The target is the bacterial large ribosomal subunit protein uL22.

Target sequence: MEAYAKAKWVGYPVNKVRLVMELIKGKDVETAINILNFTPNFAAKSIMKTLKSAVANLIDNNRETAVDTNSVFINTMYADEGPTMKRFKPRAQGRATRIRKRTSHIYIKVATKE

Starting binder sequence: PPSADEKFSDAERREGVRRIREAARRGEPLSEADQRFVARLLRSGAITKDDLFELWDEDPRNGVAVYRLVMEALNQ

This is the structural model for those sequences.
Amino acid sequence: MEAYAKAKWVGYPVNKVRLVMELIKGKDVETAINILNFTPNFAAKSIMKTLKSAVANLIDNNRETAVDTNSVFINTMYADEGPTMKRFKPRAQGRATRIRKRTSHIYIKVATKE
Amino acid sequence: PPSADEKFSDAERREGVRRIREAARRGEPLSEADQRFVARLLRSGAITKDDLFELWDEDPRNGVAVYRLVMEALNQ
């Protein structure tokens, strides 16, 4: 059994998202949830939401199948750099400063072991 | 034979969600009967993905407990 979820246009730099992903890479879902709960940043929250969606999809797709709690693990997980949005921040005396808002796309697939 | 989809009222759905929530808050397993009840609600789809999200988001410290209770019920 397997299921996935995606989160697009996450307003956080991809390198920071990947740093949090390294904490849970290769872990079972229970361990990953625990680690993310104790990681206090926006990337961890975004990854947690995506992981929860993948788990909910797994449950929804396999309603009549028994699932061992210890058999569900992160099968595939990655982040891709999304577009960088260019914004102008007003400054005194009519000048504007360009700021950049980075985005990321998150993909998480969970699976059961056979 | 026709599909035997179980039907659950909104009250039964909310009660199942409540039992998961309270067990998670106390750090206790569901009773055997509660596991069967919750499992039927999960398998029928009466407890929705949105219900699971709400359970997980209410208290991030309980996220592991909610996950464990749900998966243990489904392991019946």
């Amino acid at each position: 059994m397997e299921a996935y979820a995606k989160a697009k246009w996450v307003g956080y730099p991809v390198n920071k998202v990947r740093l949090v992903m390294e904490l849970i890479k290769g872990k079972d879902v229970e361990t990953a949830i625990n680690i993310l709960n104790f990681t206090p940043n926006f990337a961890a929250k975004s990854i947690m939401k995506t992981l929860k969606s993948a788990v909910a999809n797994l449950i929804d797709n396999n309603r009549e199948t028994a699932v061992d709690t210890n058999s569900v693990f992160i099968n595939t997980m990655y982040a891709d750099e999304g577009p960088t949005m260019k914004r102008f921040k007003p400054r005194a005396q009519g000048r504007a400063t360009r700021i950049r808002k980075r985005t990321s796309h998150i993909y998480i697939k969970v699976a059961t072991k056979e | 034979p026709p599909s035997a989809d179980e039907k659950f009222s909104d009250a039964e759905r909310r009660e199942g969600v409540r039992r998961i929530r309270e067990a998670a808050r106390r750090g206790e397993p569901l009773s055997e009967a509660d596991q069967r009840f919750v499992a039927r609600l999960l398998r029928s789809g009466a407890i929705t993905k949105d219900d699971l999200f709400e359970l997980w988001d209410e208290d991030p410290r309980n996220g592991v407990a909610v996950y464990r209770l749900v998966m243990e019920a489904l392991n019946q």

All structures and binding effects described here are predicted by computation, not measured in a laboratory.

Q: Binder Y67, on helix 4, rests against target V29, E30, I33 and V55. What does Y67->I do?

A: It is predicted to weaken binding, so the starting binder remains the template, the best design so far on which each edit is made. No reliable bound arrangement emerges. Isoleucine is hydrophobic, but probably too short to cover the patch that the aromatic ring spans.

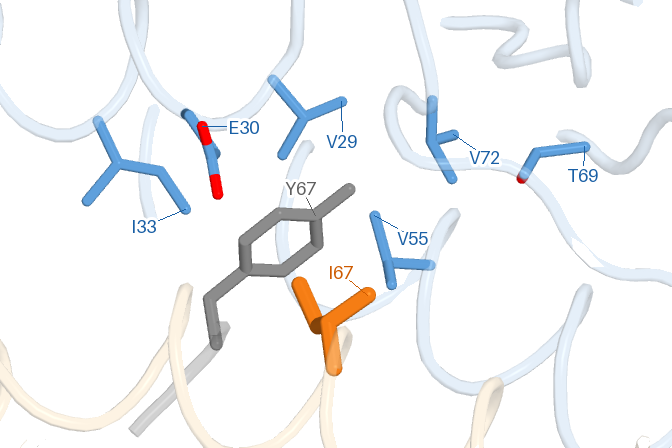
Y67->I near target V29, E30, I33 and V55, with the old side chain gray, the new one orange and target residues blue. In every panel, a dashed line is a polar contact in that particular model; some don't hold up in repeat predictions, and the text doesn't count them.

Q: On helix 3, binder K49 lies against target A56 and hydrogen bonds to target N57. How does K49->F fare?

A: The design ranks lower and is set aside. Its placement on the target is uncertain, but a phenyl ring cannot supply lysine's hydrogen bond, which may explain the loss.

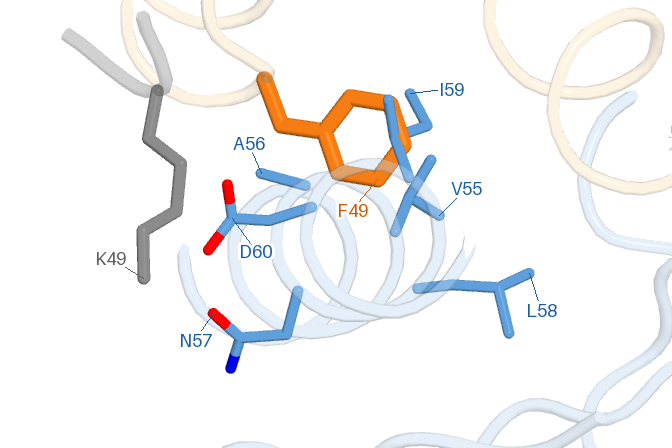
K49->F, overlaid on the template's pose, near target A56, N57 and D60.

Q: Binder W56, also on helix 3, touches target K52 and V55, with a backbone hydrogen bond to that lysine. What about W56->E?

A: The calculation disfavors it, and W56 stays. The new contacts cannot be assigned with confidence. Glutamate could in principle pair with the lysine, but it likely cannot replace tryptophan's broad packing surface.

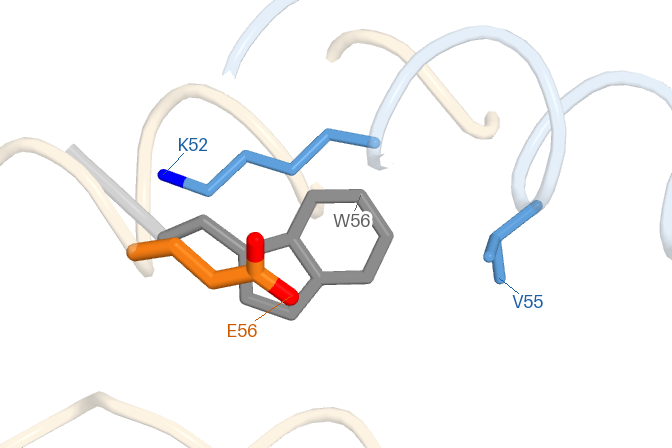
W56->E, overlaid on the template's pose, beside target K52 and V55.

Q: Binder L42, on helix 2, only grazes target R63. What follows from L42->I?

A: This edit is predicted to strengthen binding and enters the template. Isoleucine just brushes target I59 and R63. Elsewhere, binder F53 now meets target A56, and binder R61 gains a backbone hydrogen bond to target N37. The benefit may come indirectly, from a shift in how the helices sit.

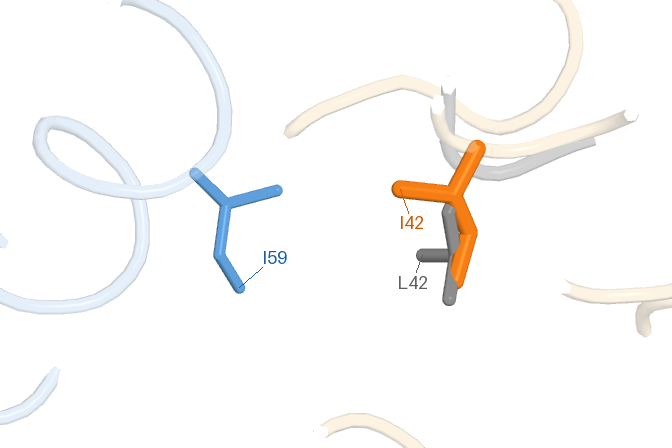
L42->I beside target I59.

Q: Binder K49 now contacts target A56, N57 and D60, while binder R61, on helix 4, has its backbone bond to target N37. What happens with K49->H and R61->N together?

A: The design is expected to be a much weaker binder, and both edits are dropped. There is no dependable model of the complex. Histidine may lack lysine's reach and steady positive charge, but neither edit can be blamed separately.

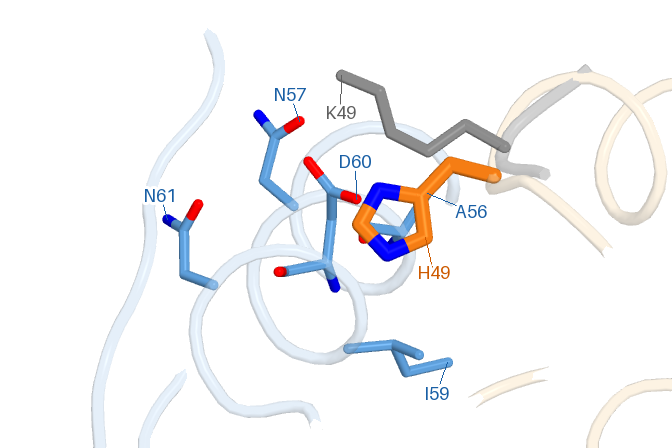
K49->H, overlaid on the template's pose, near target A56, N57 and D60.

Q: Binder K49 has those same partners, and binder G63, on helix 4, scarcely reaches target I33 and K52. How do K49->R and G63->D fare together?

A: The calculation favors the pair, which joins the template. Binder R49 keeps the contact with target A56 and the hydrogen bond to target N57, and forms a salt bridge with target D60. Binder D63 settles against target K52 in another salt bridge. Binder W56 loses some packing, and the backbone bond to target N37 passes from binder R61 to P60. Pairing opposite charges plausibly helps, though each edit's share is unknown.

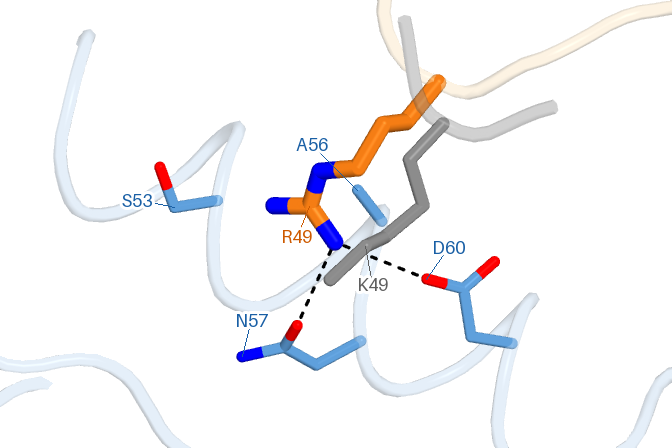
K49->R among target S53, A56, N57 and D60.

Q: With binder R49 engaging target A56, N57 and D60, what does R49->P do?

A: It is predicted to weaken binding greatly, so arginine stays. The binder finds no convincing position on the target. Proline offers neither charge nor a hydrogen bond donor, and may also distort helix 3.

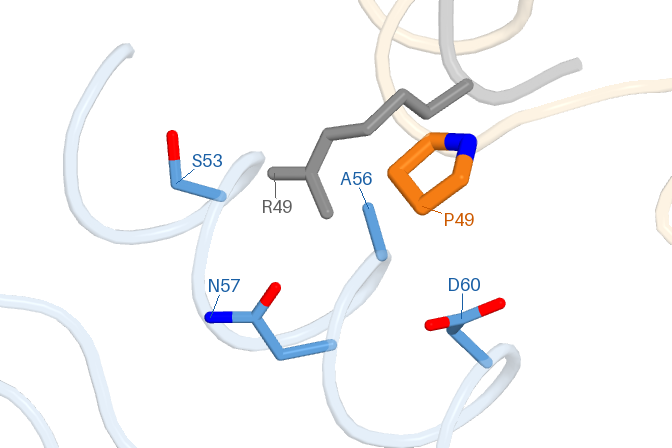
R49->P near target S53, A56, N57 and D60.

Q: Binder L74, at the end of helix 4, leans on target I59, and its backbone hydrogen bonds to that of target V67. Where does L74->R rank?

A: Lower than the template, which keeps leucine. Arginine hydrogen bonds to the backbone of target N62 and T65, and binder R49 and N75 also gain hydrogen bonds. However, leucine's contacts disappear, as does the salt bridge from binder R49 to target D60. The added bonds apparently do not repay those losses, perhaps because water competes for them.

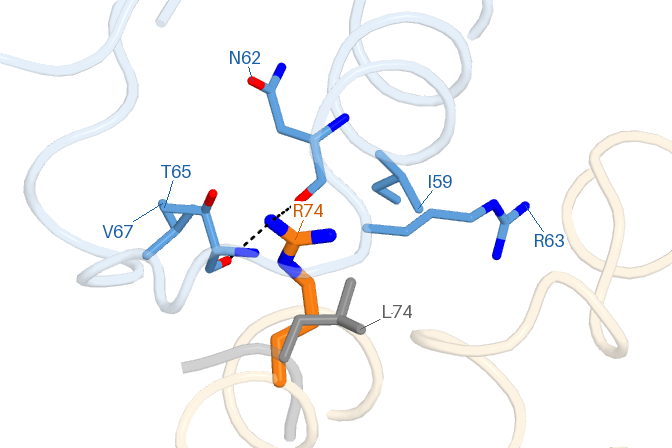
L74->R among target I59, N62, T65 and V67.

Q: Binder D63 sits against target K52 and pairs with its charge. What comes of D63->I?

A: The calculation strongly disfavors it, and aspartate is retained. No trustworthy pose is available. The salt bridge is necessarily gone, but earlier templates manage with glycine here, so bulky hydrophobic branching is probably an additional problem.

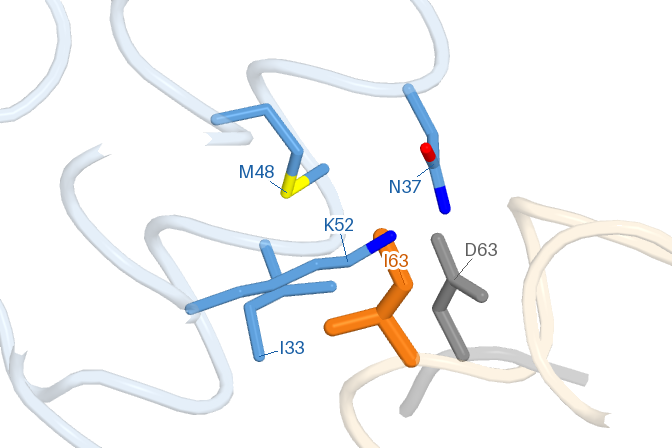
D63->I, overlaid on the template's pose, near target I33, N37, M48 and K52.

Q: Binder V64, on helix 4, touches target E30, I33 and N34. What is the effect of V64->K?

A: This design is expected to be a stronger binder and becomes the template. Lysine lies against target E30 and N34. Binder R49 gains hydrogen bonds to target S53 and trades its salt bridge with target D60 for packing, while binder P60 loses its bond to target N37. Attraction to target E30 may contribute, but no salt bridge appears there, and the contacts leave the cause unclear.

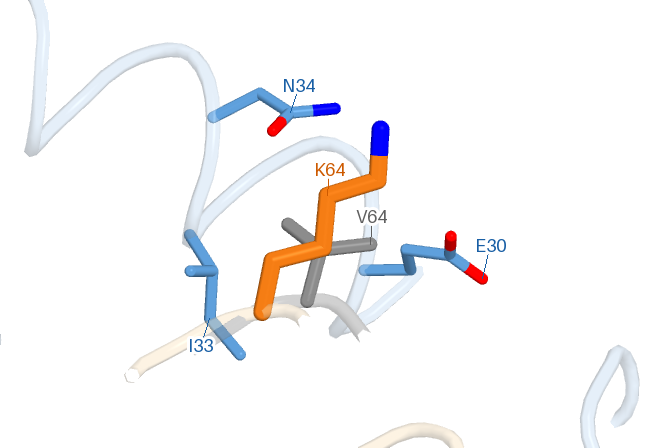
V64->K beside target E30, I33 and N34.

Q: Binder F53, on helix 3, rests on target K52 and S53, and binder L74 still contacts target I59 and V67. What about F53->L with L74->V?

A: Predicted binding is about the same, so the template stands. Binder L53 touches target K52 and A56. Binder V74 keeps the backbone bond and shifts its packing from target I59 to V67. Hydrogen bonds from binder R43 to target R63 and from binder R49 to target S53 drop out. Smaller hydrophobic residues seem tolerable here, although opposing effects could be cancelling.

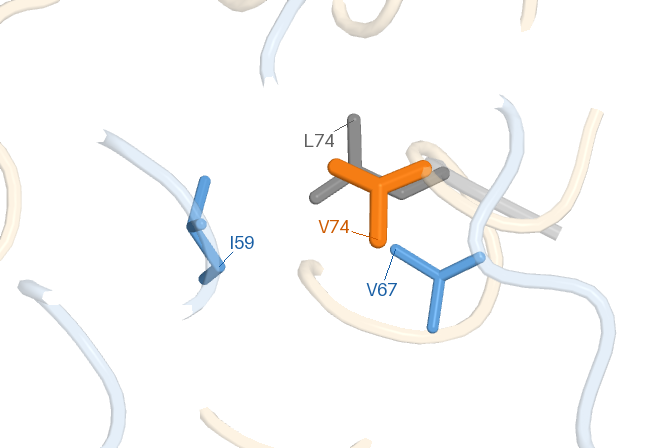
L74->V beside target I59 and V67.

Q: Binder F53 therefore still lies on target K52 and S53. How does F53->N compare?

A: It ranks far lower and is discarded. Asparagine makes only a glancing contact with target A56, and binder R49 loses its hold on target S53 and D60, though binder I42 and P60 gain backbone hydrogen bonds. A small polar side chain likely leaves this surface poorly covered.

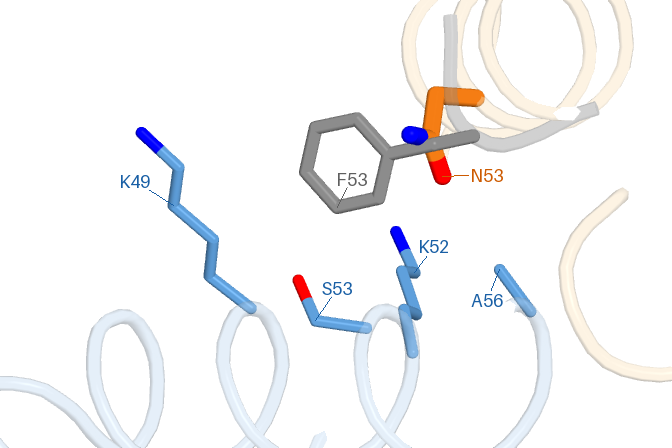
F53->N near target K49, K52, S53 and A56.

Q: Binder D57, on helix 3, forms salt bridges with the target's K49 and K52. What does D57->N do?

A: It is predicted to strengthen binding and is carried forward. Asparagine hydrogen bonds to target K52 in place of the salt bridges. The contacts alone do not explain the gain. Possibly a neutral amide costs less to remove from water, while binder D63 already answers the charge of target K52.

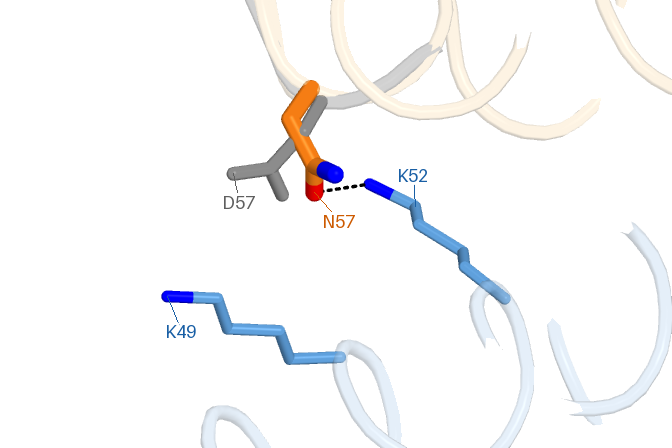
D57->N beside target K49 and K52.

Q: Binder W56 contacts target K52 and V55, and binder L74 contacts target I59 and V67. What results from W56->D with L74->Y?

A: A much weaker binder is expected, and neither edit is kept. The bound geometry is too uncertain to interpret. Losing tryptophan is a plausible cause, given the result of W56->E, but tyrosine's role is not isolated.

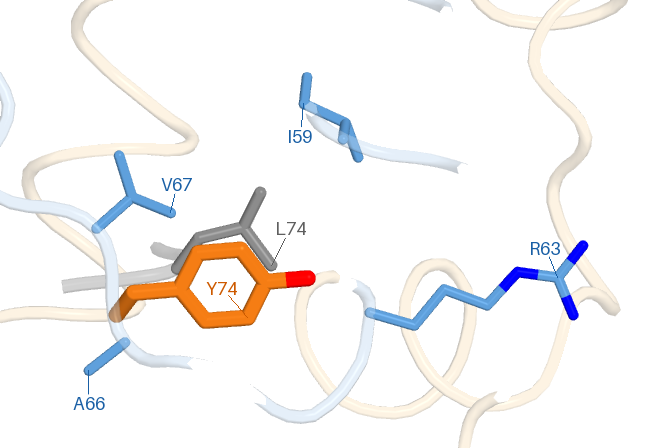
L74->Y, overlaid on the template's pose, near target I59, R63, A66 and V67.

Q: Binder L52, on helix 3, presses against target I59. How does L52->S turn out?

A: The edit is heavily disfavored by the calculation, leaving the template unchanged. The binder cannot be placed reliably. Serine probably gives up hydrophobic contact, and may also loosen the binder's own helical packing.

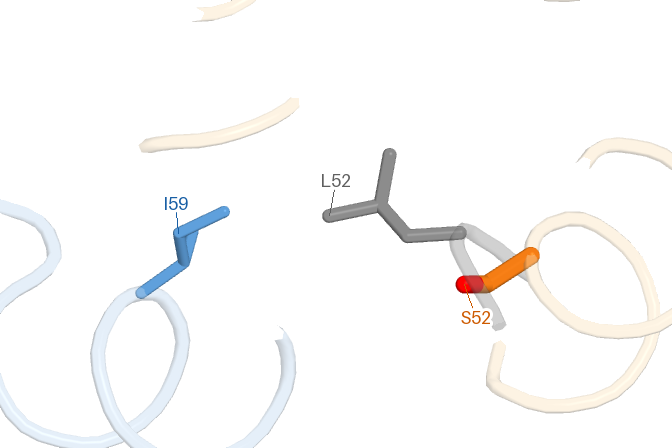
L52->S, overlaid on the template's pose, beside target I59.

Q: Binder N75, in the loop after helix 4, touches target V67. What happens with N75->Q?

A: The design ranks about level with the template, so asparagine stays. Glutamine hydrogen bonds to target T69 instead, which looks like an even trade at the edge of the interface.

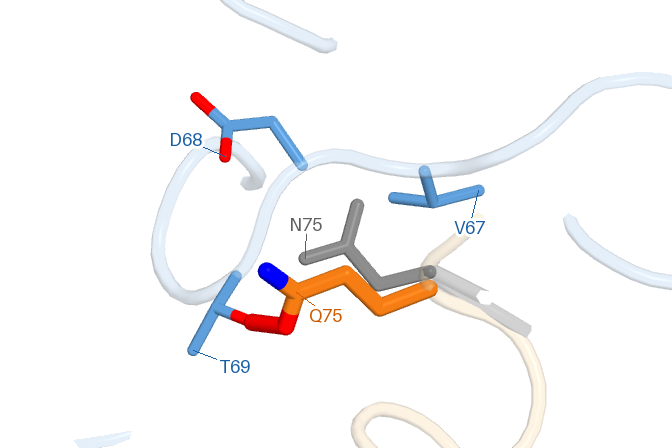
N75->Q near target V67, D68 and T69.

Q: Binder F53 now touches target K49, K52 and S53, and binder K64 touches target E30 and N34. What do F53->L and K64->V do together?

A: The design ranks higher and becomes the template. Binder L53 fits against target K52, S53 and A56, and binder V64 regains target I33. Binder R68 adds packing against target E30, while binder R49 loses a hydrogen bond to target S53 and binder L52 leaves target I59. Better hydrophobic fit may be responsible, but neither edit earns the credit alone. Since V64->K is favored in an earlier setting, the preference there may depend on the surrounding residues.

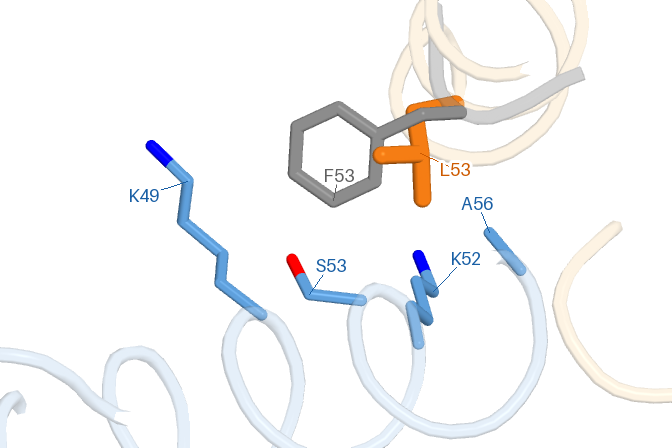
F53->L among target K49, K52, S53 and A56.

That design is the best overall and is expected to be a far stronger binder than the start. It carries L42->I, K49->R, F53->L, D57->N and G63->D, with valine restored at position 64.

Final binder sequence: PPSADEKFSDAERREGVRRIREAARRGEPLSEADQRFVARLIRSGAITRDDLLELWNEDPRNDVAVYRLVMEALNQ

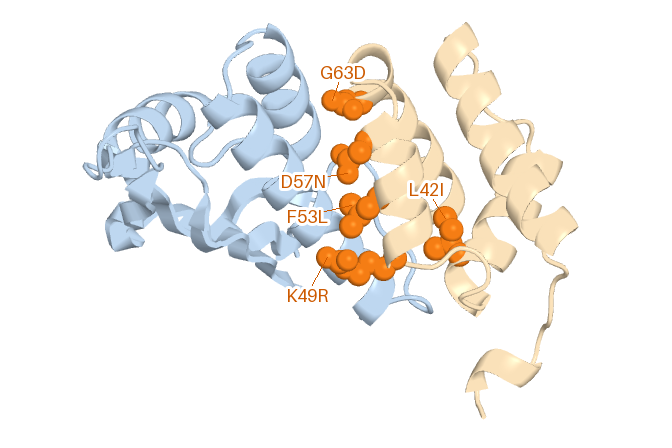
The whole final complex, with the target pale blue, the binder pale orange and side chains that differ from the start as orange spheres.

For this target, the predictions favor a hydrophobic face on binder helices 3 and 4. It uses large aromatics, with binder W56 against target K52 and V55, and binder Y67 over target V29, E30, I33 and V55. Binder position 53 suits leucine or phenylalanine, and binder M71 and L74 cover the region of target I59 and V67. Isoleucine at binder position 42 and leucine at 52 are favored despite little direct contact in the final model.

Around that face, the predictions favor well-placed polar partners: binder R49 reaching target N57 and D60, and binder D63 with neutral binder N57 at target K52. Binder R68 also pairs with target E30, though no edit tests it. Binder position 64 accepts valine or lysine, and 75 accepts either amide.

The calculations argue against acids at binder position 56, small polar residues at 52 or 53, isoleucine at 63 or 67, phenylalanine or proline at 49, and arginine in place of the hydrophobic residue at 74.